# Refining a minibinder against a Gemmatimonadales PH domain-containing protein

The target is a PH domain-containing protein from a Gemmatimonadales bacterium.

Target sequence: MAGIQSVPFSIEPELSDIRKGWITITGVLRMDRGNVVLEYRTSFVEQSDIIERSISLDDLTRVEYRRGIFGAKLILQAKSLAVFDGMPGTSEDRLVLGIARRDRPAGKAIGWQLGTLLENRKLGRSSGESPSQP

Starting minibinder: NSSRRERRVRRKARRLLKLLRFFKEAVEQVDLTEEEKKKVDNFNSNLVKYFLENPESDEDPPEDLYEEYQSVKRLLRRKYRERRRRRRRQ

Backbone model:
């Protein structure tokens, strides 16, 4: 019963982009100490080599897991627009990862774990010490 | 709680419409045979039927509908690749 540390994801084109082509990203999100690591390929006519992108938890403000019609979404929200720069399908300070129907349990678990880690970091920064007084 | 129920129905309808518009736009960008057009039209009809029969449900769609969704996506992706290859040869 090892903890869930990774989840496959995809990024599909949005309606506004589909006229230009069907560029997709497929990969795996994994947790690695204080980072979220995305290992992925881009694909349209040809596939790219594997690209690795490491994102510090200190650069994220929120993580949300949301169910959809045919799967789920894991949404990463960043402190600044630059955090996701260079990734296809990014908009503003958000990266939306598609989670396949069969991977929803892992996606939900990862979303919960990341959300908890982000909240713990906020509490640690705010207090600096153990604030156990009532 | 009819207000909360109404919001769920509206949200689900918006997701449905986005998906239908996405496939409509994608179909317009590629060359499909009549059989392939029927396949996409059949999927769209089954998707609408699913929503009309289950407007408030959070349950997963039937497995057959999910498989149709994946099959239509595979078809359209292949046609997009063919379109791109033709343009590169020009």
């Amino acid at each position: 019963m090892a903890g869930i540390q990774s989840v496959p994801f995809s990024i599909e084109p949005e309606l506004s982009d589909i006229r230009k082509g069907w560029i997709t990203i497929t990969g795996v999100l994994r947790m690695d100490r204080g980072n979220v690591v995305l290992e992925y390929r881009t694909s349209f006519v040809e596939q790219s080599d594997i690209i690795e992108r490491s994102i510090s938890l200190d650069d994220l403000t929120r993580v949300e897991y949301r169910r959809g019609i045919f799967g789920a979404k894991l949404i990463l929200q960043a402190k600044s627009l630059a955090v996701f720069d260079g990734m296809p399908g990014t908009s503003e300070d958000r990266l939306v990862l598609g989670i396949a129907r069969r991977d929803r349990p892992a996606g939900k678990a990862i979303g919960w774990q990341l959300g908890t880690l982000l909240e713990n970091r906020k509490l640690g920064r705010s207090s600096g010490e153990s604030p156990s007084q009532p | 709680n009819s207000s909360r129920r109404e919001r769920r129905v509206r949200r689900k309808a918006r997701r449905l419409l986005k998906l239908l518009r996405f496939f409509k736009e994608a179909v317009e960008q590629v060359d499909l045979t009549e059989e392939e057009k029927k396949k996409v039209d059949n999927f769209n009809s089954n998707l609408v039927k699913y929503f009309l029969e289950n407007p408030e449900s959070d349950e997963d769609p039937p497995e057959d509908l999910y498989e149709e969704y994946q099959s239509v996506k595979r078809l359209l992706r292949r046609k997009y690749r063919e379109r791109r290859r033709r343009r590169r040869r020009q």

Every structure and outcome here is computed, with designs judged at their predicted interfaces rather than measured in the lab.

## Round 1: E25M + A26N + R85V

Binder E25, in helix 1, lies against target L15, I18 and R19 and forms a salt bridge with R19. Binder A26 only grazes target I18 and W22, and binder R85, in helix 3, grazes target V45.

With E25M + A26N + R85V, the binder likely ranks below the running best, which remains the starting design. M25 keeps only target L15, N26 meets target W22, and V85 has no steady partner. Binder F22 and Q29 also lose contacts. This thinning along helix 1 may explain the loss, but no single substitution can be blamed.

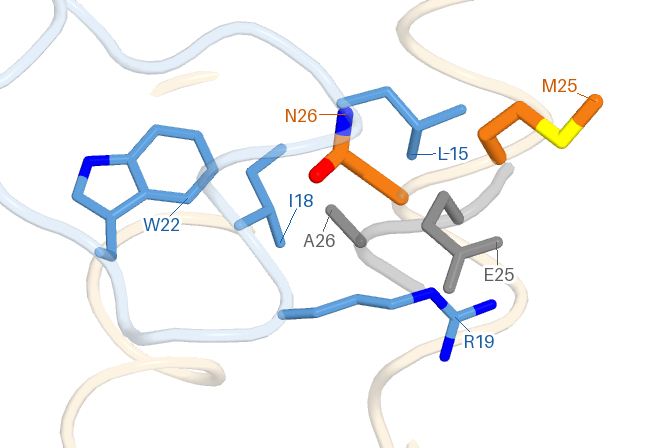
E25M and A26N near target L15, I18, R19 and W22, with old side chains gray, new ones orange and target residues blue. Here and below, any dashes link polar atoms that lie close in one sampled model; the text goes by what most predictions agree on, which may be fewer bonds.

## Round 2: F22M

Binder F22, in helix 1, nestles among target P13, E14, I18 and W22.

The predicted outcome of F22M for engagement of the target is a large loss, and the binder can no longer be placed reliably. Methionine is hydrophobic too, but its flexible chain probably cannot replace a broad, rigid ring here.

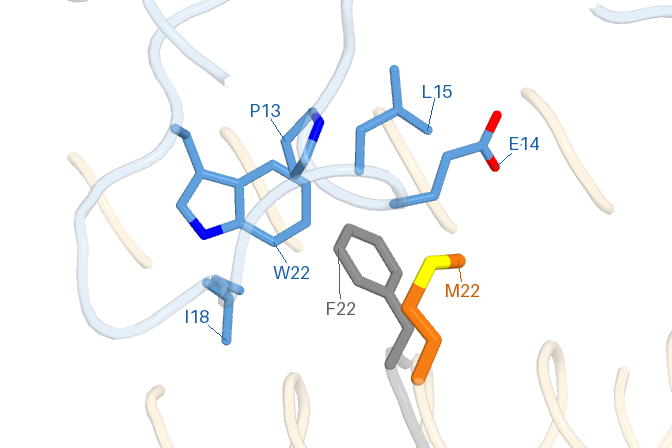
F22M beside target P13, E14, L15, I18 and W22.

## Round 3: F43W + E63L + Y69Q

Binder F43, in helix 2, and Y69, in helix 3, both press against target F70. Binder E63 forms a salt bridge with target R101.

Modelling of F43W + E63L + Y69Q points to severely impaired binding, with no dependable arrangement of the complex. Reshaping the pocket around target F70 or removing the acid could each be responsible.

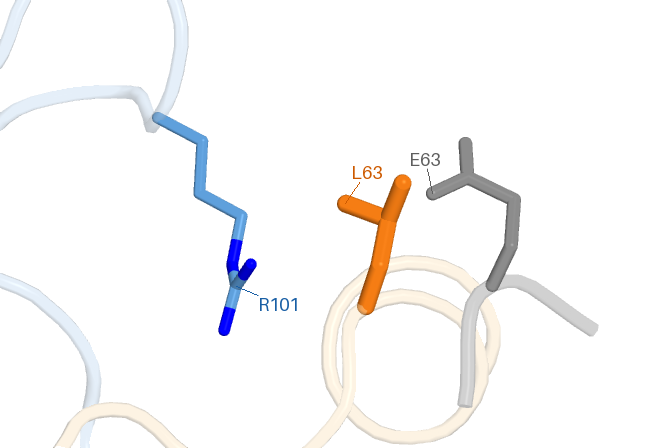
E63L beside target R101.

## Round 4: Y69F

This substitution removes just the hydroxyl from binder Y69, whose ring touches target F70.

In comparison to the running best, the binder carrying Y69F shows a loss of predicted affinity. The ring still meets target F70, while binder E25 stops leaning on target R19. The hydroxyl seems to matter, though the contacts do not show why.

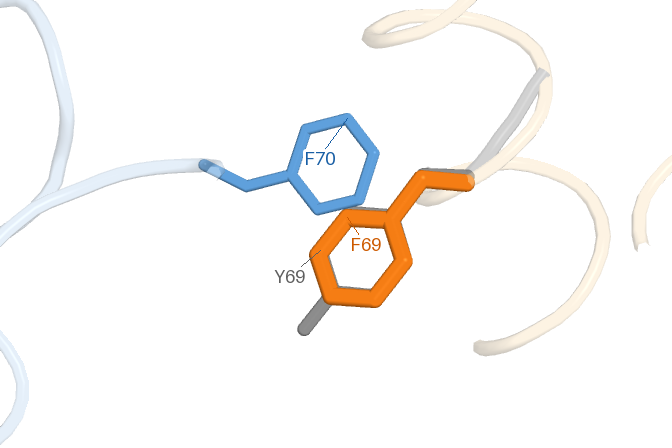
Y69F beside target F70.

## Round 5: R77F

Binder R77, in helix 3, lies along target W22 and T24 and hydrogen-bonds to T24.

Once R77F is in the sequence, affinity is expected to be lower. The ring touches both residues but cannot make the hydrogen bond. Binder L19 and F22 gain contacts, while binder E25 and Q29 lose some. The site probably prefers a side chain with a polar tip.

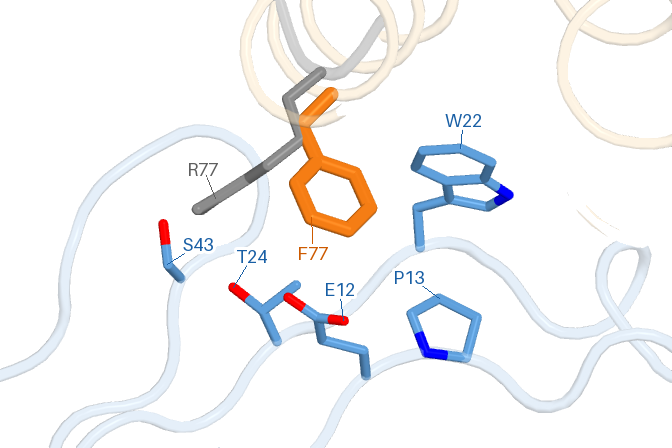
R77F among target E12, P13, W22, T24 and S43.

## Round 6: D60S

Binder D60, in the loop before helix 3, forms salt bridges with target R67, R101 and R104.

For this target, D60S is computed to be strongly unfavorable, leaving the binder's position uncertain. Serine is polar but neutral, so the arginine cluster likely needs a true negative charge.

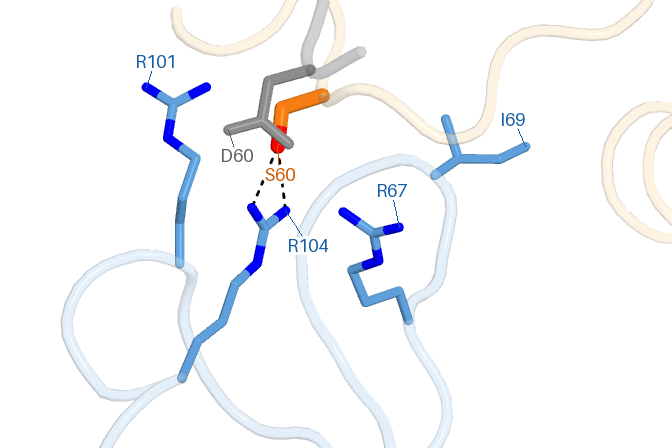
D60S near target R67, I69, R101 and R104.

## Round 7: R77T

Threonine, short and branched, replaces binder R77, which spans target W22 and T24.

With R77T, the binder likely ranks far below the running best, and no trustworthy complex emerges. Together with round 5, this suggests that the position needs length as well as polarity.

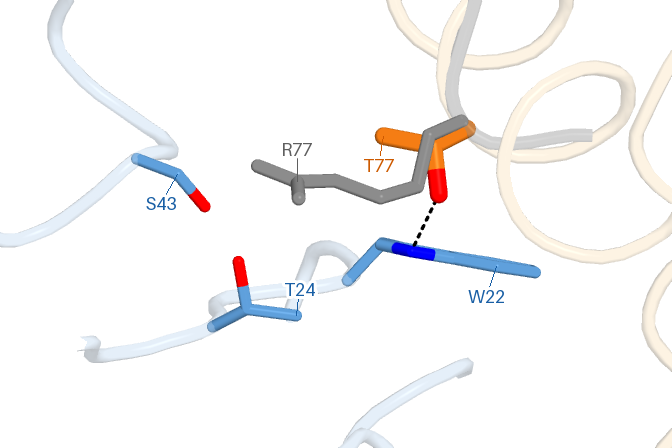
R77T near target W22, T24 and S43.

## Round 8: R84I

Binder R84, late in helix 3, rests on target F44 and V45.

The modelled outcome of R84I is a loss of engagement. I84 touches only target V45. Binder A26 gains target W22, but binder F22, E25 and K73 each give up some packing. Arginine's long chain may reach a surface that isoleucine cannot, despite the latter's hydrophobicity.

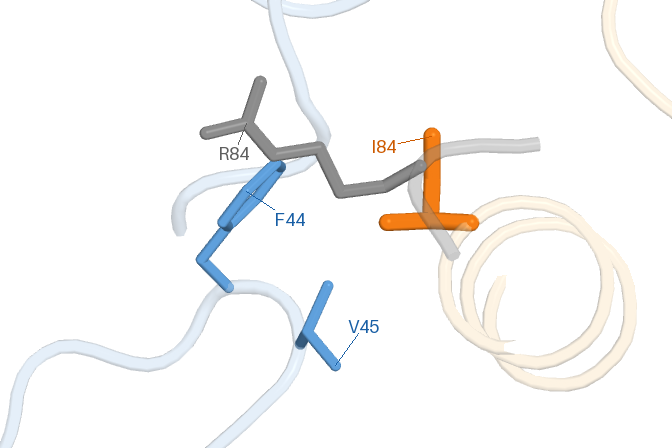
R84I beside target F44 and V45.

## Round 9: L19M

Binder L19, in helix 1, is among the side chains surrounding target F70.

The prediction for L19M is essentially unaltered binding, and the starting design stays in place. M19 keeps target F70 and adds target I69. The position appears to tolerate another hydrophobic shape, and an extra contact need not bring a gain.

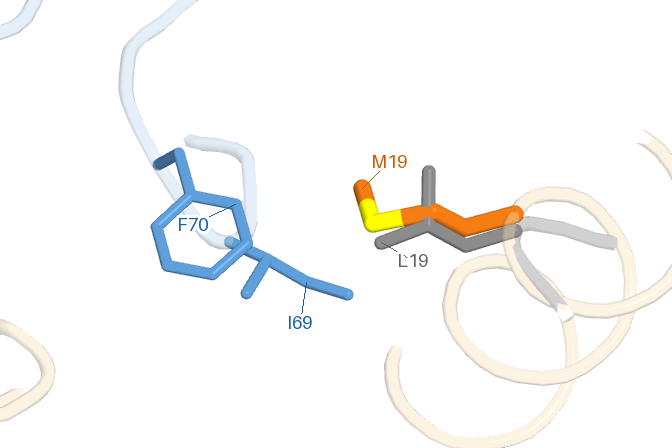
L19M beside target I69 and F70.

## Round 10: Q29W + K73N + R85D

Binder Q29 leans on target R19. Binder K73 forms a salt bridge with target E12 and lies against target W22, while binder R85 brushes target V45.

Compared with the running best, the binder carrying Q29W + K73N + R85D shows a large loss of predicted affinity and has no reliable placement. Losing the lysine's charge and reach is one plausible cause, and tryptophan's bulk is another.

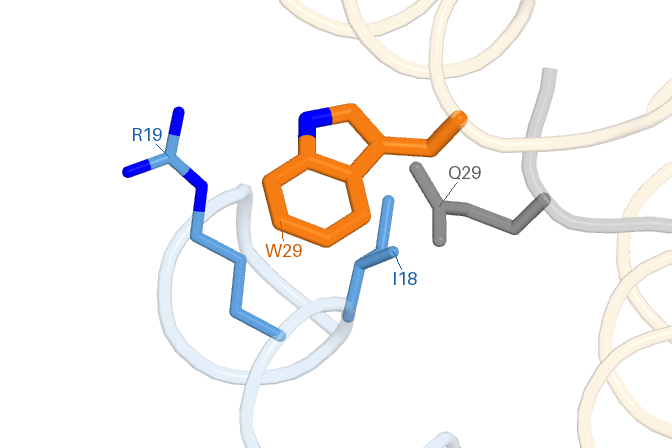
Q29W near target I18 and R19.

## Round 11: E25D + D60L + R88M

Binder E25 pairs with target R19, and binder D60 with target R67, R101 and R104. Binder R88 hardly reaches target V45.

Once E25D + D60L + R88M is in the sequence, affinity is expected to be far lower, and the complex is too uncertain to read. Removing the charge at binder position 60 could suffice, as round 6 suggests, though the other substitutions may contribute.

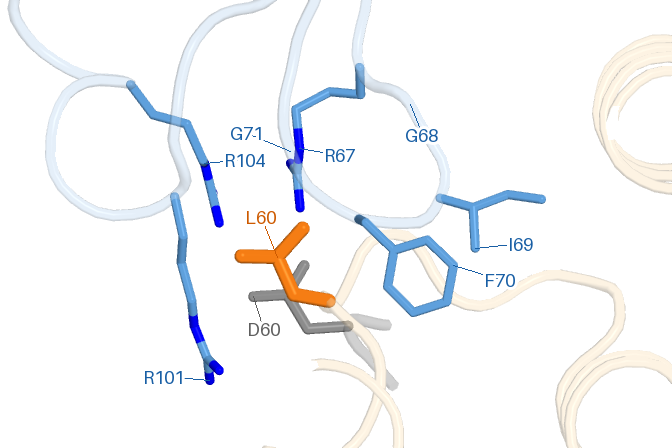
D60L near target R67, G68, I69, F70, G71, R101 and R104.

## Round 12: Y80F

Binder Y80, in helix 3, sits against target I18, G21 and W22 and hydrogen-bonds to the backbone of I18.

Y80F is predicted to be favorable for this target, and it becomes the running best. The ring keeps its packing without the hydrogen bond. Binder A26 settles against target W22, while binder R84 loses target V45. A partly buried hydroxyl must shed water, and this one may cost more than its bond repays. The same exchange fares differently at binder position 69, so the surroundings matter.

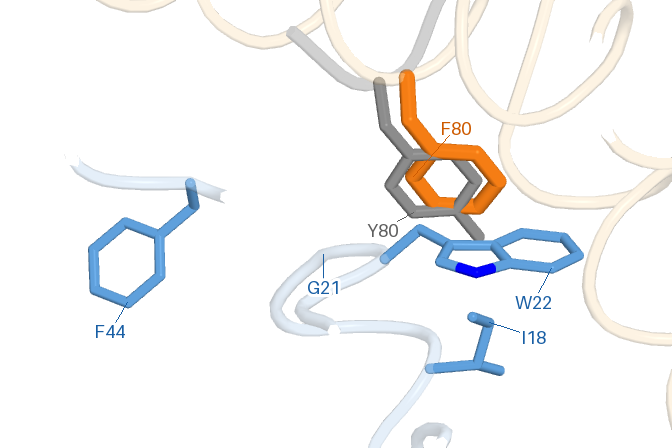
Y80F among target I18, G21, W22 and F44.

## Round 13: E59D

Binder E59, in the loop beside D60, makes only glancing contact with target R67.

With E59D, the binder likely ranks alongside the running best, and the substitution is not kept. D59 is just as marginal. Shortening a peripheral side chain while keeping its charge probably changes little.

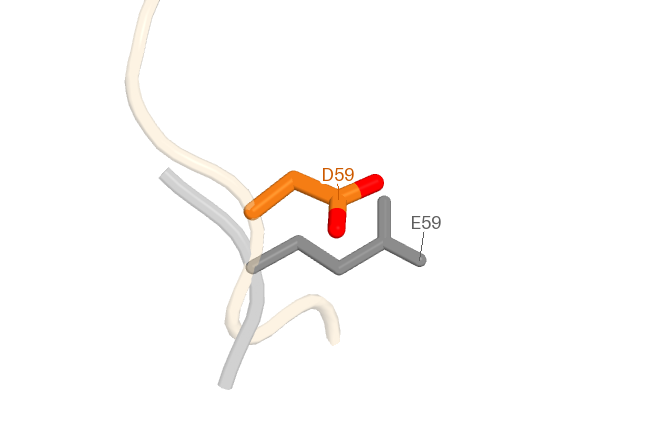
E59D, with no target residue close enough to be drawn.

## Round 14: R15E

Binder R15, in helix 1, touches target I69 and hydrogen-bonds to the backbone of target R67. It also lies near the like charge of target R66.

The computed outcome of R15E for engagement is an improvement, so it joins Y80F in the running best. E15 lies against target G68 and I69 and hydrogen-bonds to the backbone of I69. Reversing the charge likely relieves repulsion from this arginine-rich region while preserving a hold on the target's loop.

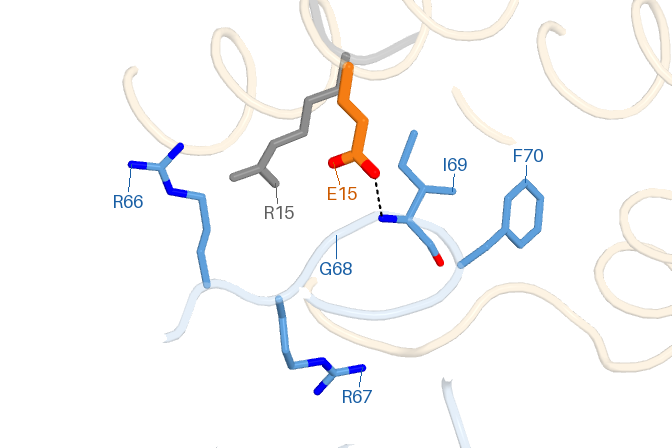
R15E beside target R66, R67, G68, I69 and F70.

## Round 15: A26L

In the running best, the small binder residue A26 sits against target W22.

Modelling of A26L indicates badly impaired binding. L26 reaches both target I18 and W22, but its neighbors pay: binder F22 loses target P13, binder E25 loses target I18, and binder Q29 loses target R19. The extra bulk probably wedges helix 1 away. Asparagine here also belongs to a losing design in round 1, consistent with limited room.

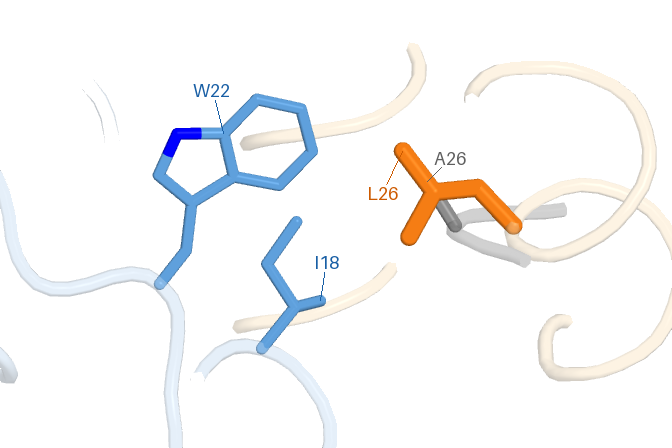
A26L beside target I18 and W22.

## Round 16: L19I + Q29N + R77K

At this stage, binder L19 touches target F70, binder Q29 touches target R19, and binder R77 touches only target W22.

In comparison to the running best, the binder carrying L19I + Q29N + R77K shows a gain in predicted affinity, and all three are carried forward. I19 and N29 keep the same partners. K77 stays on target W22, hydrogen-bonds to target T24 and forms a salt bridge with target E12, while binder D60 loses its packing against target R101. Lysine offers the length and polar tip suggested by rounds 5 and 7, but the credit belongs to the combination.

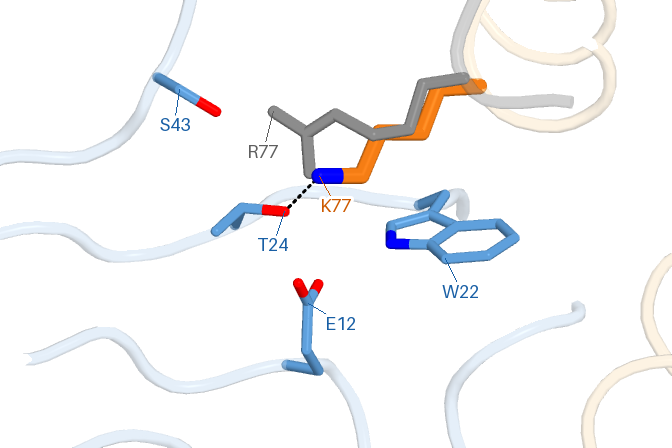
R77K among target E12, W22, T24 and S43.

## Round 17: L16A

Binder L16, in helix 1, only skims target I69.

Once L16A is in the sequence, affinity is expected to be about unchanged, so the running best stands. A16 also skims target I69, and binder F22 picks up target L15. The leucine apparently contributes little to the interface.

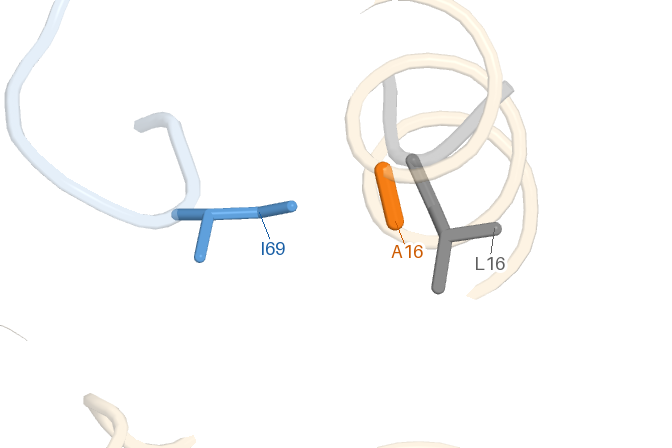
L16A near target I69.

## Round 18: L16N + F22A + F43L

Binder L16 brushes target I69, binder F22 sits among target P13, I18 and W22, and binder F43 meets target F70.

The combination L16N + F22A + F43L is predicted to be strongly unfavorable, yielding no credible complex. Given round 2, losing the ring at binder position 22 is a likely cause, although the other substitutions are not tested alone.

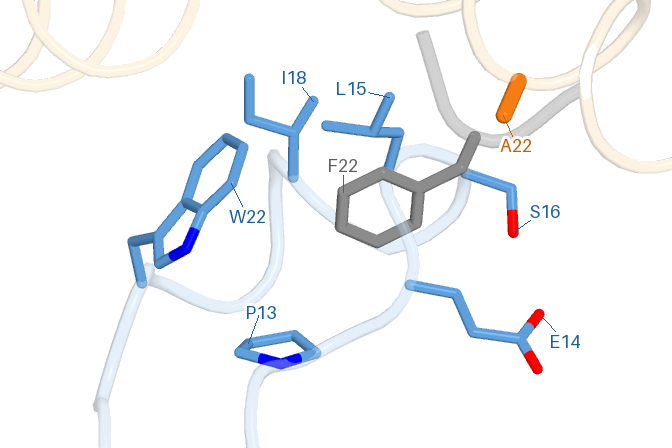
F22A near target P13, E14, L15, S16, I18 and W22.

## Round 19: L76Y

Binder L76, in helix 3, lies against target W22.

With L76Y, the binder likely ranks below the running best. Y76 still touches target W22, and binder F22 gains target E14 and L15. However, binder K73 loses target W22 and binder E25 loses target I18. The larger ring may crowd the side chains around the tryptophan.

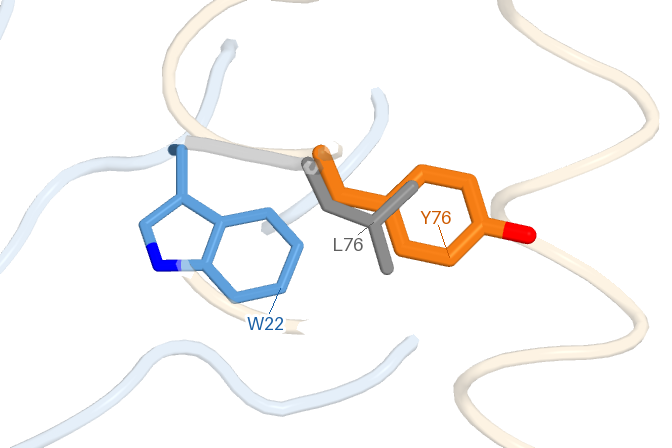
L76Y beside target W22.

## What this target wants from a binder

The best design is the one from round 16, carrying R15E + L19I + Q29N + R77K + Y80F. It is predicted to bind far better than the start, and its interface is modelled with confidence.

Final sequence: NSSRRERRVRRKARELLKILRFFKEAVENVDLTEEEKKKVDNFNSNLVKYFLENPESDEDPPEDLYEEYQSVKRLLKRKFRERRRRRRRQ

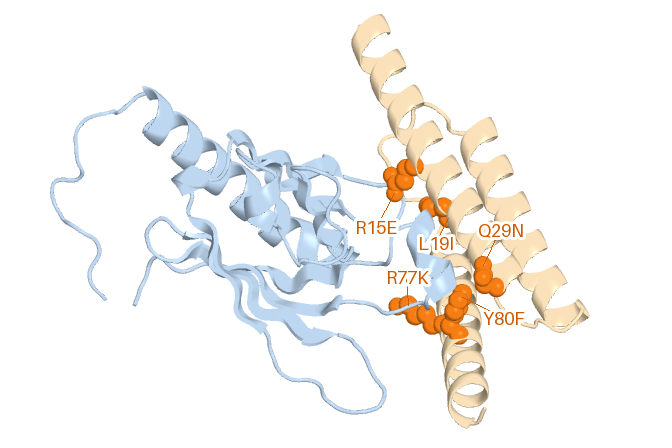
The whole final complex, with the target pale blue, the binder pale orange and side chains that differ from the start as orange spheres.

Around target I18 and W22, the predictions favor closely fitted hydrophobic side chains: phenylalanine at binder positions 22 and 80, a small residue at 26, and leucine over tyrosine at 76. Long, positively charged side chains at binder 73 and 77 lie against target W22 while pairing with target E12. Arginine at binder 84 reaches target F44.

Target F70 is enclosed by binder I19, F43, L47, P61, L65, Y66 and Y69. Here the predictions tolerate some hydrophobic variation at binder 19 but prefer tyrosine to phenylalanine at 69. Near the target's arginines they favor acids: binder D60 pairs with target R67 and R104, binder E63 pairs with target R101, and binder E15 avoids a like charge beside target R66.

The predictions disfavor removing the ring at binder 22, neutralizing 60, adding bulk at 26 or 76, and putting a short or nonpolar residue at 77. Marginal positions such as binder 16 and 59 offer little in the variants tried. A new contact can come at its neighbors' expense, so the predictions favor substitutions that preserve the surrounding fit.